Designing a minibinder against a DUF4365 protein

The target is a DUF4365 domain-containing protein from the Bacillus cereus group.

Target sequence: MSKIESVYWGTGFEYIVMGDFLTRGYEAQKLVPDFGYDILVTNKLKLLNQKHEEPFQYYIQVKSRLVLKEFDNGIINFYIESDFFDKLINDTNGILVCCYVSGRILKDSWSSDPTDGVDWNAMGLAKVIQEINKSIYHKYQLENHIWLNNCDLKYLHENNYTFKKFLHEGISYTGIKTNYLTNEIINCNNEGHYINPTRHDFVHLTDNLGWRHDGLFL

Starting minibinder: MSEKLEKLKAKLLGKVRIALAYAVIDTEANGPMPKEEALEAHYNIIKKVLGEELGEEFLNFISDEALFDVEEADETAEKYVEEKIKKLAEEEQ

Predicted starting complex, target first:
């Protein structure tokens, strides 16, 4: 995947996360300029309609990772620049959304039978990469995702569920090791901390969603 | 070389190329990651696609450096498959 395609991919999943908020009846808009957060979420319409509703503004950072379901063991790491993580952990209005994005892969891809007219043994590796990448690129879909507010991040940090890595050019990243099959954050001792899926986390973070169609506004 | 072994050679080469391709795609799609982590992802994907025994054998045949160079990886895949098939041909004797 080229660097340009990766930017389009990341932007696309920001809009998908925005859509998730919108279908629950919240305002969601992309932040410009981008100062570390991607999305602003507000509850203005609900405030106009419900006296018991408390006002909020949440600032969302979206991280996404490719999951090749046939090949992974459920372990996915998310990396955040450590300087920004330090700000995020102290921001009571900040939310980190970690998205798992699945790509479909060809089952029984080592068959010599030409599936879709493709003969894998007759082309060099560079061409094989191109053909597989086209298939994966056209079949991306959003899986479940994890929502971590500042309290969640502080708990994870204080209990050694985060780790620090230096990458190229001396930039430090804070890592969160996840298991998307068990919905856990995993520390360096392989101990798991269960995190509710995104849909449940959003409900407990903001308020009880009072939409008539069980969360659908119309 | 037997017709059966020629078919196996073609099938094995295709599978090794697919394993390498998925490993490259996975590590390129996920943005910055440490080299050690990218290498582990290559190992895991290759073992999954080829199976534990065949995957370990191929990973012992290819250098870590070659895994990150598409041309070297492909050349190594061809050499590995050629040698594997020659060994199987000798065992048919």
């Amino acid at each position: 995947m080229s660097k340009i395609e990766s930017v389009y991919w990341g932007t696309g999943f920001e809009y998908i996360v925005m859509g998730d908020f919108l279908t629950r009846g919240y305002e969601a808009q992309k932040l410009v300029p981008d100062f570390g957060y991607d999305i602003l979420v507000t509850n203005k319409l609900k405030l106009l309609n419900q006296k018991h509703e408390e006002p909020f503004q949440y600032y969302i950072q979206v991280k996404s990772r490719l999951v090749l379901k046939e090949f992974d063991n459920g372990i996915i790491n998310f990396y955040i620049e450590s300087d920004f993580f330090d700000k995020l952990i102290n921001d009571t209005n900040g939310i980190l959304v970690c998205c798992y994005v699945s790509g479909r892969i060809l089952k029984d891809s080592w068959s010599s039978d030409p599936t879709d007219g493709v003969d894998w043994n007759a082309m060099g590796l560079a061409k094989v990469i191109q053909e597989i990448n086209k298939s994966i690129y056209h079949k991306y879909q959003l899986e479940n995702h994890i929502w971590l507010n500042n309290c969640d991040l502080k708990y994870l940090h204080e209990n050694n569920y985060t780790f620090k890595k230096f990458l190229h050019e001396g930039i430090s990243y804070t890592g969160i090791k996840t298991n998307y099959l068990t919905n856990e954050i995993i520390n360096c001792n392989n101990e798991g901390h269960y995190i509710n899926p995104t849909r449940h986390d959003f409900v407990h973070l903001t308020d009880n969603l009072g939409w008539r169609h069980d969360g659908l506004f119309l | 070389m037997s017709e059966k072994l020629e078919k196996l050679k073609a099938k094995l080469l295709g599978k090794v190329r697919i394993a390498l391709a998925y490993a490259v795609i996975d590590t390129e799609a996920n943005g910055p990651m440490p080299k050690e982590e990218a290498l582990e992802a290559h190992y895991n994907i290759i073992k999954k696609v080829l199976g534990e025994e065949l995957g370990e054998e191929f990973l012992n045949f290819i250098s870590d450096e070659a895994l990150f160079d598409v041309e070297e990886a492909d050349e190594t895949a061809e050499k590995y498959v050629e040698e594997k098939i020659k060994k199987l041909a000798e065992e048919e004797q």

Every structure here is predicted, and every binding outcome is inferred from those predictions rather than measured.

The starting design is our first reference. E37L replaces a glutamate in the binder's second helix that hydrogen-bonds to target N77 and Y79. Is this variant worth pursuing? Not for binding, which is predicted to stay about the same, so the reference stands. The pose shifts, and leucine settles against target K165, L167 and Y173, perhaps making up for the lost hydrogen bonds.

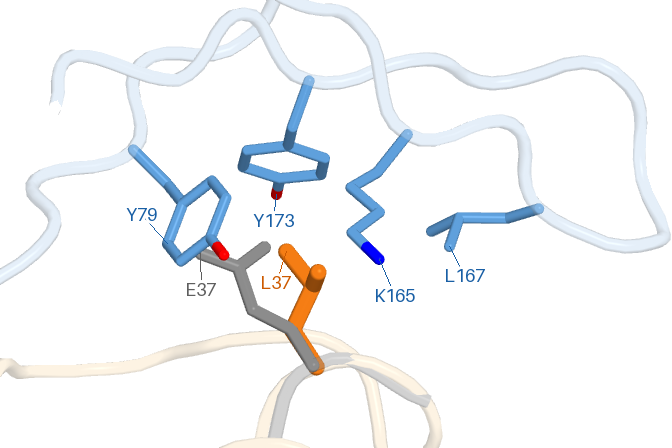
E37L with the old binder laid onto the new pose, showing the old side chain in gray, the new in orange, and target Y79, K165, L167 and Y173 in blue. The close-ups each come from a single predicted structure, whose polar contacts are dashed; the text counts only contacts that most of the models share.

G31S changes a binder loop glycine with no steady target contact. True or false: it weakens binding. False; predicted binding strengthens, and this variant becomes the reference. Serine makes no steady contact either, so the interface offers no explanation, though a less flexible loop might help.

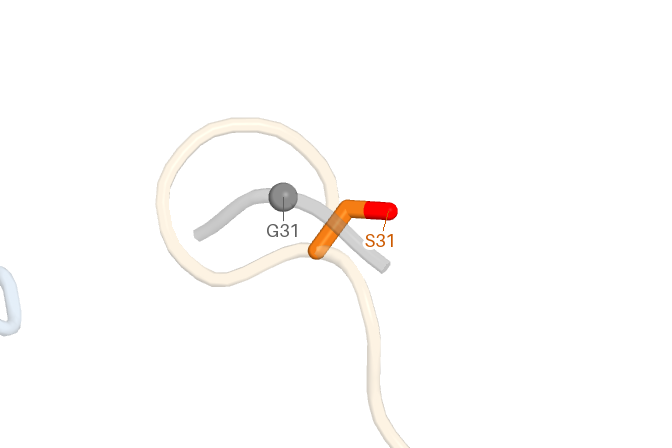
G31S, with no target residue near enough to draw.

A21E puts glutamate in the binder's first helix, where alanine rests against target V128 and I129. Does it undermine what the reference does well? Yes, predicted binding falls sharply. No reliable pose emerges, but a larger, charged side chain probably fits poorly against this hydrophobic surface.

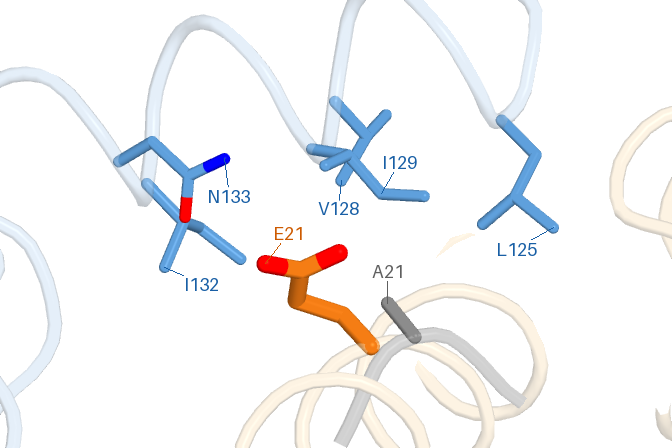
A21E with target L125, V128, I129, I132 and N133.

N30W replaces an asparagine at the end of that helix, which touches target R65 and L66 and hydrogen-bonds to R65 and the L66 backbone. Does this make a weaker binder? Yes, it is predicted to be weaker. Tryptophan spreads across target M1, S6, W9, S64, R65 and L66, but the wider contact apparently cannot repay the loss of the hydrogen bonds.

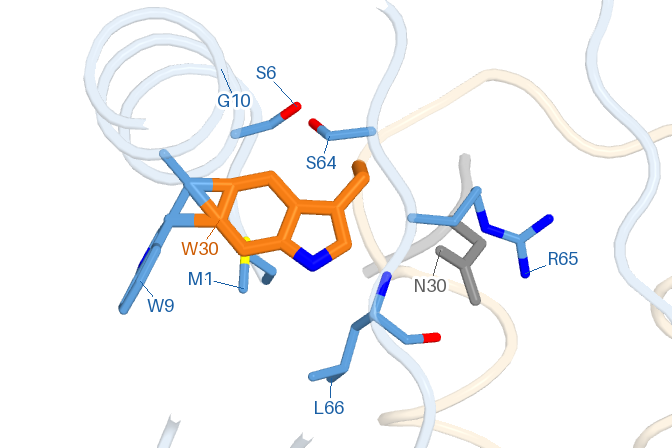
N30W, the old binder laid onto the new pose, with target M1, S6, W9, S64, R65 and L66.

M33F alters a binder loop methionine that only grazes target R65, Y79 and L167. Should it go into an affinity-maturation round? No; it lowers predicted binding. Phenylalanine finds no steady contact, perhaps because a rigid ring cannot settle where flexible methionine does.

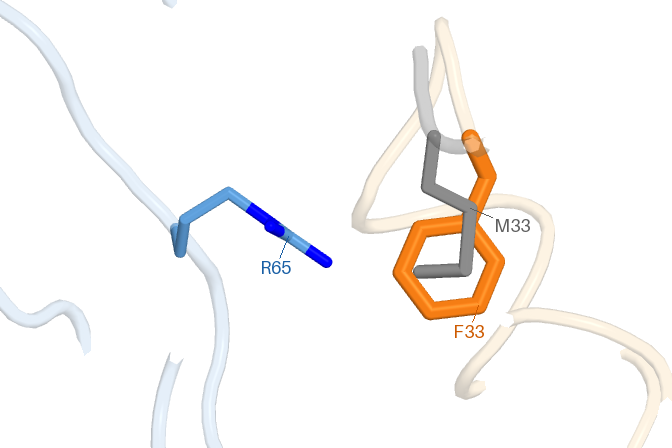
M33F, the old binder laid onto the new pose, with target R65.

A21L returns to the binder alanine facing target V128 and I129. Would you classify it as affinity-enhancing, affinity-reducing or neutral? Strongly affinity-reducing, by prediction. Leucine also reaches target L125 and I132, but binder R17 loses its hydrogen bond to the target M123 backbone, and binder Y22 leaves target I132. Since charged and hydrophobic replacements both fare badly, size is the likely problem.

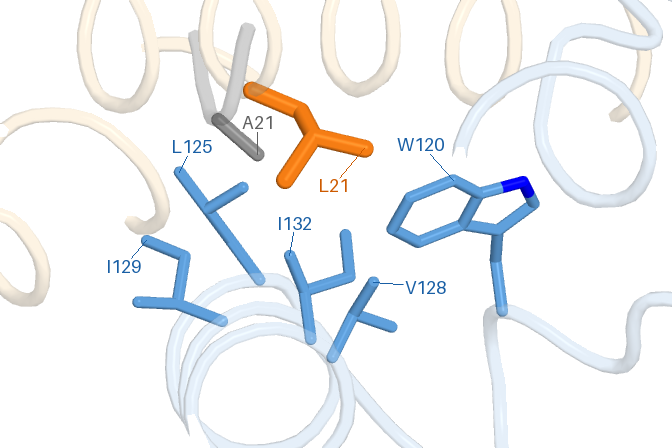
A21L with target W120, L125, V128, I129 and I132.

R17V replaces that first-helix arginine, which bonds to the target M123 backbone and lies against target V128. Is this variant worth pursuing? No, it is predicted to bind far worse. Valine touches target L125 and V128, but its short, nonpolar side chain cannot supply the hydrogen bond, and binder A21 loses contact with target V128. Both losses may contribute.

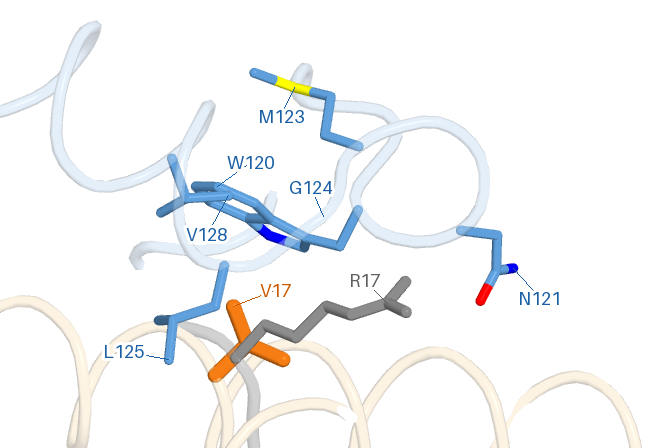
R17V with target W120, N121, M123, G124, L125 and V128.

L13K changes a binder leucine one turn earlier, which has no steady target contact. True or false: binding weakens. False; it is predicted to strengthen, and L13K joins G31S in the reference. Lysine only brushes target N121, which hardly explains the gain; a charged side chain may simply suit the edge of the interface better.

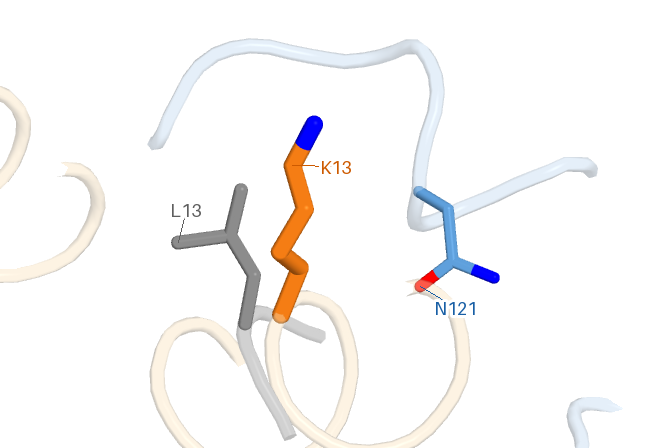
L13K with target N121.

V16I slightly enlarges another residue in the binder's first helix that lacks steady target contact. Does it undermine the reference? Yes, predicted binding drops. Isoleucine also stays off the target, while binder D74 loses contact with target G124. The extra bulk may disturb how the binder's helices fit together.

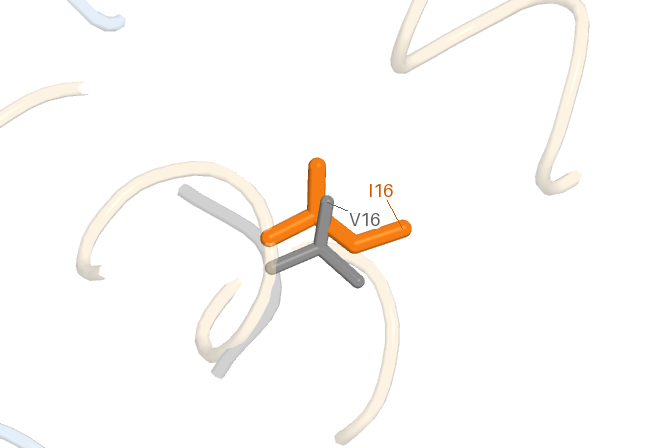
V16I, with no target residue close enough to show.

D74E lengthens an aspartate in the binder's fifth helix that sits against target G124 and L125 and hydrogen-bonds to the L125 backbone. Does this make a weaker binder? Yes, weaker in the prediction. Glutamate keeps those contacts, but binder K11 loses touch with target S112, and binder R17 with target G124. Making the same bond with a longer side chain may nudge the partners out of alignment.

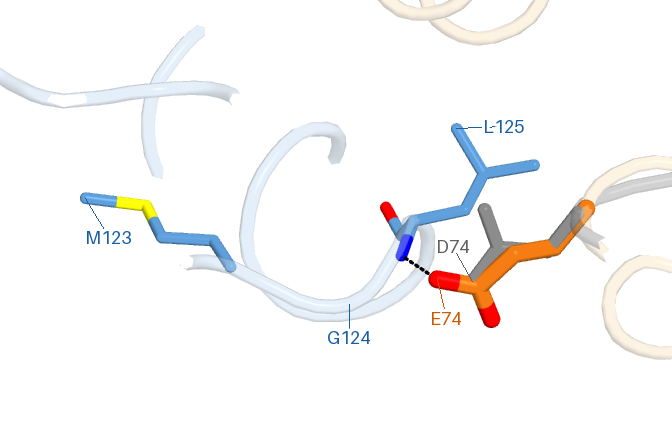
D74E with target M123, G124 and L125.

D74Y puts an aromatic ring in place of the same backbone-bonding aspartate. Should it go forward for affinity maturation? No; modelled binding suffers badly. Tyrosine touches only target L125, without the hydrogen bond, and binder V70 loses target A126. Together, the two variants suggest that this site needs both aspartate's carboxylate and its short reach.

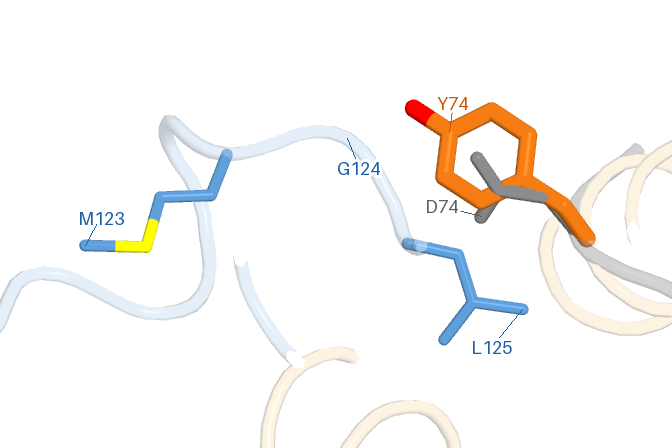
D74Y with target M123, G124 and L125.

I18K replaces an isoleucine in the binder's first helix that nestles against target S109, W120 and I132. Is it affinity-enhancing, affinity-reducing or neutral? Affinity-reducing, by a large predicted margin. Lysine gives up those partners and touches target W110 instead, probably because burying a charge in a mostly hydrophobic patch is costly.

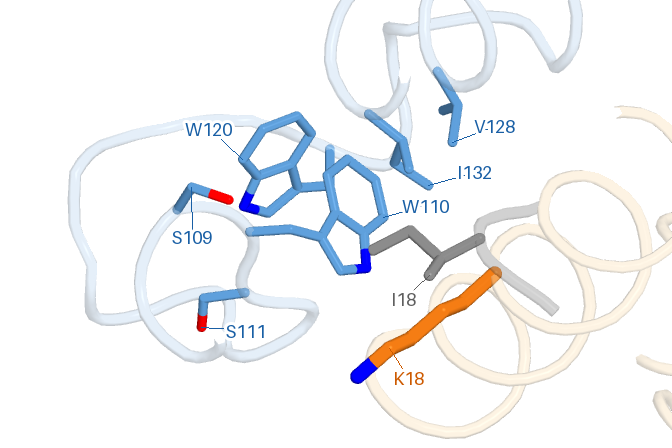
I18K with target S109, W110, S111, W120, V128 and I132.

D26K reverses the charge of a residue in the binder's first helix that leans on target L68. Is this variant worth pursuing? Yes, it is predicted to bind better, and the reference now carries G31S/L13K/D26K. Lysine keeps the L68 contact and forms a salt bridge with target D72. That attraction seems to outweigh losses elsewhere, including the hydrogen bonds from binder R17 to target M123 and from binder N30 to target R65.

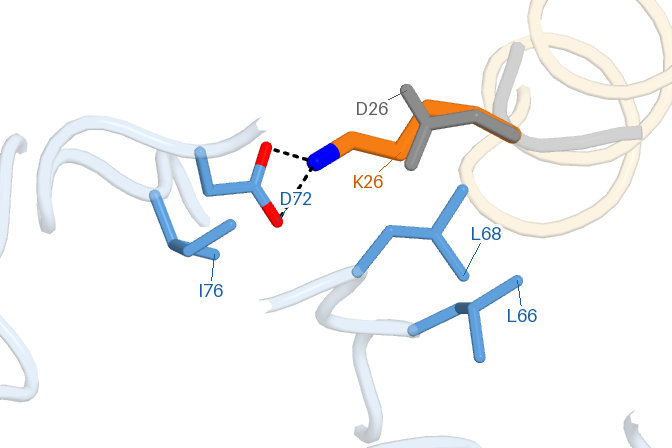
D26K with target L66, L68, D72 and I76.

Y22H shrinks a ring in the binder's first helix that contacts target F71, I105, I132 and I136. True or false: the binder gets weaker. False; predicted binding barely shifts, and the reference keeps tyrosine. Histidine meets target L68, F71 and I132, which apparently serves about as well.

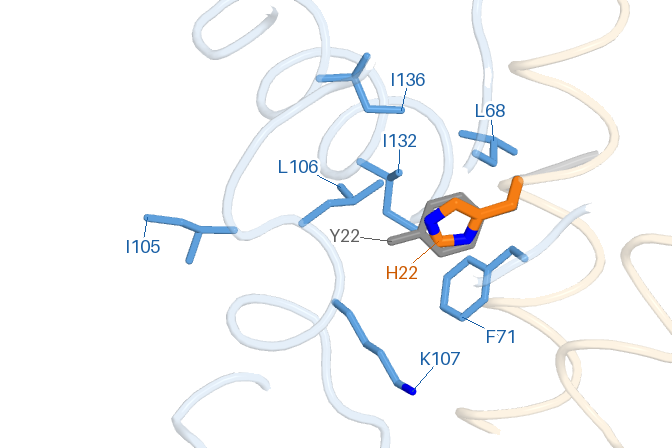
Y22H with target residues including L68, F71, I105, I132 and I136.

D69N removes the charge from a binder loop residue with no steady target contact. Does it undermine the reference? No, it keeps pace in the prediction, though it is not adopted. Asparagine likewise finds no steady partner, suggesting that this charge matters little to the interface.

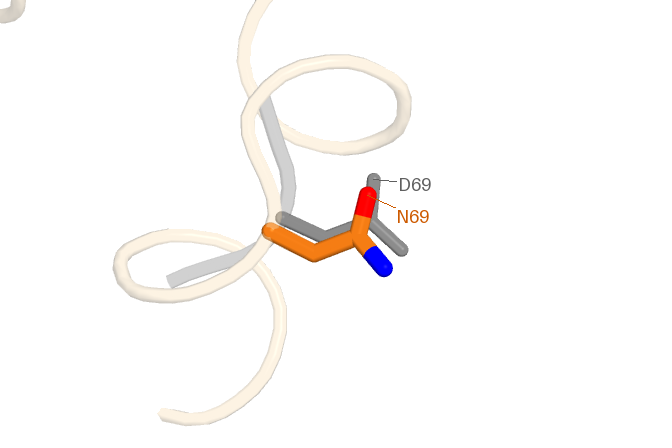
D69N, with no target residue within drawing range.

E72A trims a glutamate in the binder's fifth helix that also lacks a steady target partner. Does this make a weaker binder? No, predicted binding is essentially unchanged, and the reference stays. Alanine makes no steady contact either. Contacts appear elsewhere, including binder R17's bond to the target M123 backbone, but bring no evident benefit.

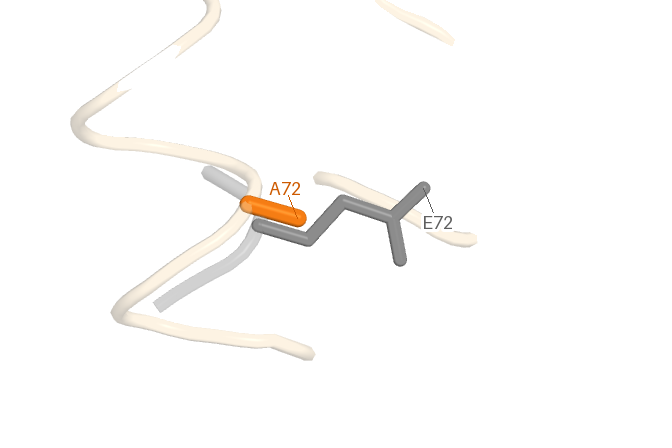
E72A, with no target residue near enough to show.

Y22V removes the binder ring that lies against target F71, I105, I132 and I136. Should it go into an affinity-maturation round? It is optional; predicted binding seems unaffected, and the edit is not carried forward. Valine retains only target F71 and I105. As with histidine, partial coverage of this patch appears to be enough.

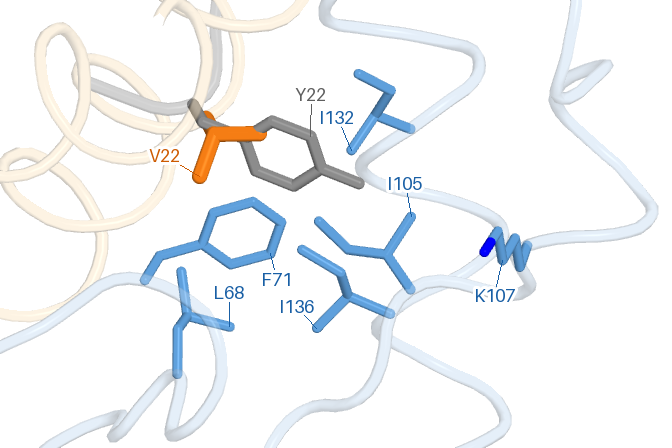
Y22V with target L68, F71, I105, K107, I132 and I136.

E28A shortens a glutamate late in the binder's first helix that just skims target M1. How would you classify it: affinity-enhancing, affinity-reducing or neutral? It is predicted to be strongly affinity-reducing. Alanine lightly touches target M1 and S6, which explains little. However, binder P32 loses target F166 and H168, and binder R17 loses target L125, so the cost may be indirect.

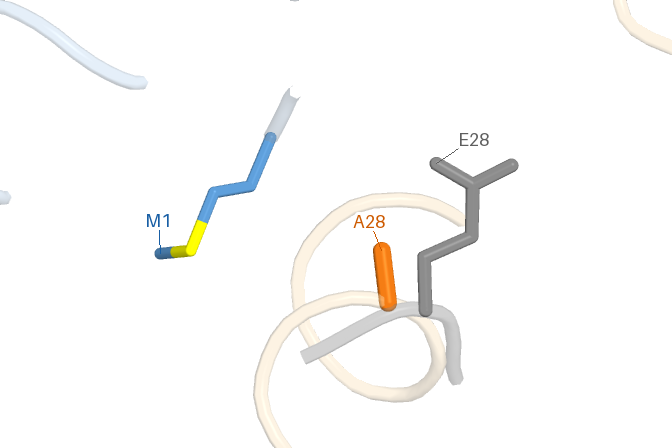
E28A with target M1.

The best design overall is L13K/D26K/G31S, which is predicted to bind far better than the start and has a confidently modelled interface.

Final sequence: MSEKLEKLKAKLKGKVRIALAYAVIKTEANSPMPKEEALEAHYNIIKKVLGEELGEEFLNFISDEALFDVEEADETAEKYVEEKIKKLAEEEQ

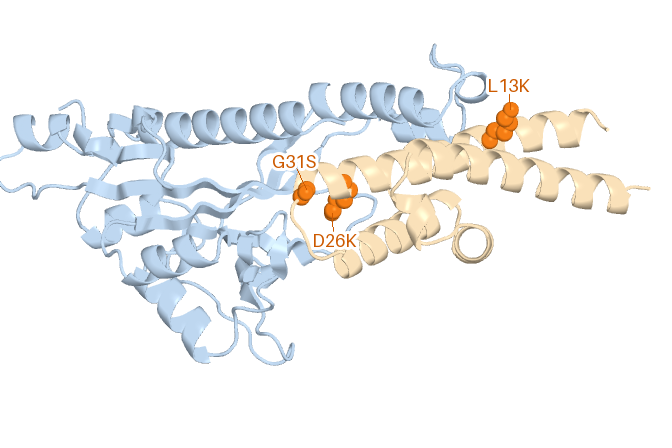
The final complex, with the target in pale blue, the binder in pale orange, and the side chains changed by L13K/D26K/G31S as orange spheres.

What, then, does this target want from a binder? The predictions favor a first helix that lays hydrophobic I18, L20, A21, V24 and I25 against target W120, L125, V128, I129 and I132, with position 21 kept small and arginine kept at 17. Around that core, they favor a positive charge at binder 26 for target D72, and short polar side chains, binder N30 and D74, to bond to the target backbone at L66 and L125. Binder P32 and P34 rest on the target's aromatic patch around F166, binder I45, K48 and V49 meet target F71, and binder V70 joins the core, though none of these is varied here.

Binder positions 22 and 37 make contacts yet tolerate the replacements tried. Conversely, the predictions favor binder K13, V16, E28, S31 and M33 despite their having little or no direct contact, so a peripheral position is not automatically free to change. They argue against bulk at binder 21, a charge at 18, a short nonpolar residue at 17, and larger replacements for the backbone-bonding residues at 30 and 74.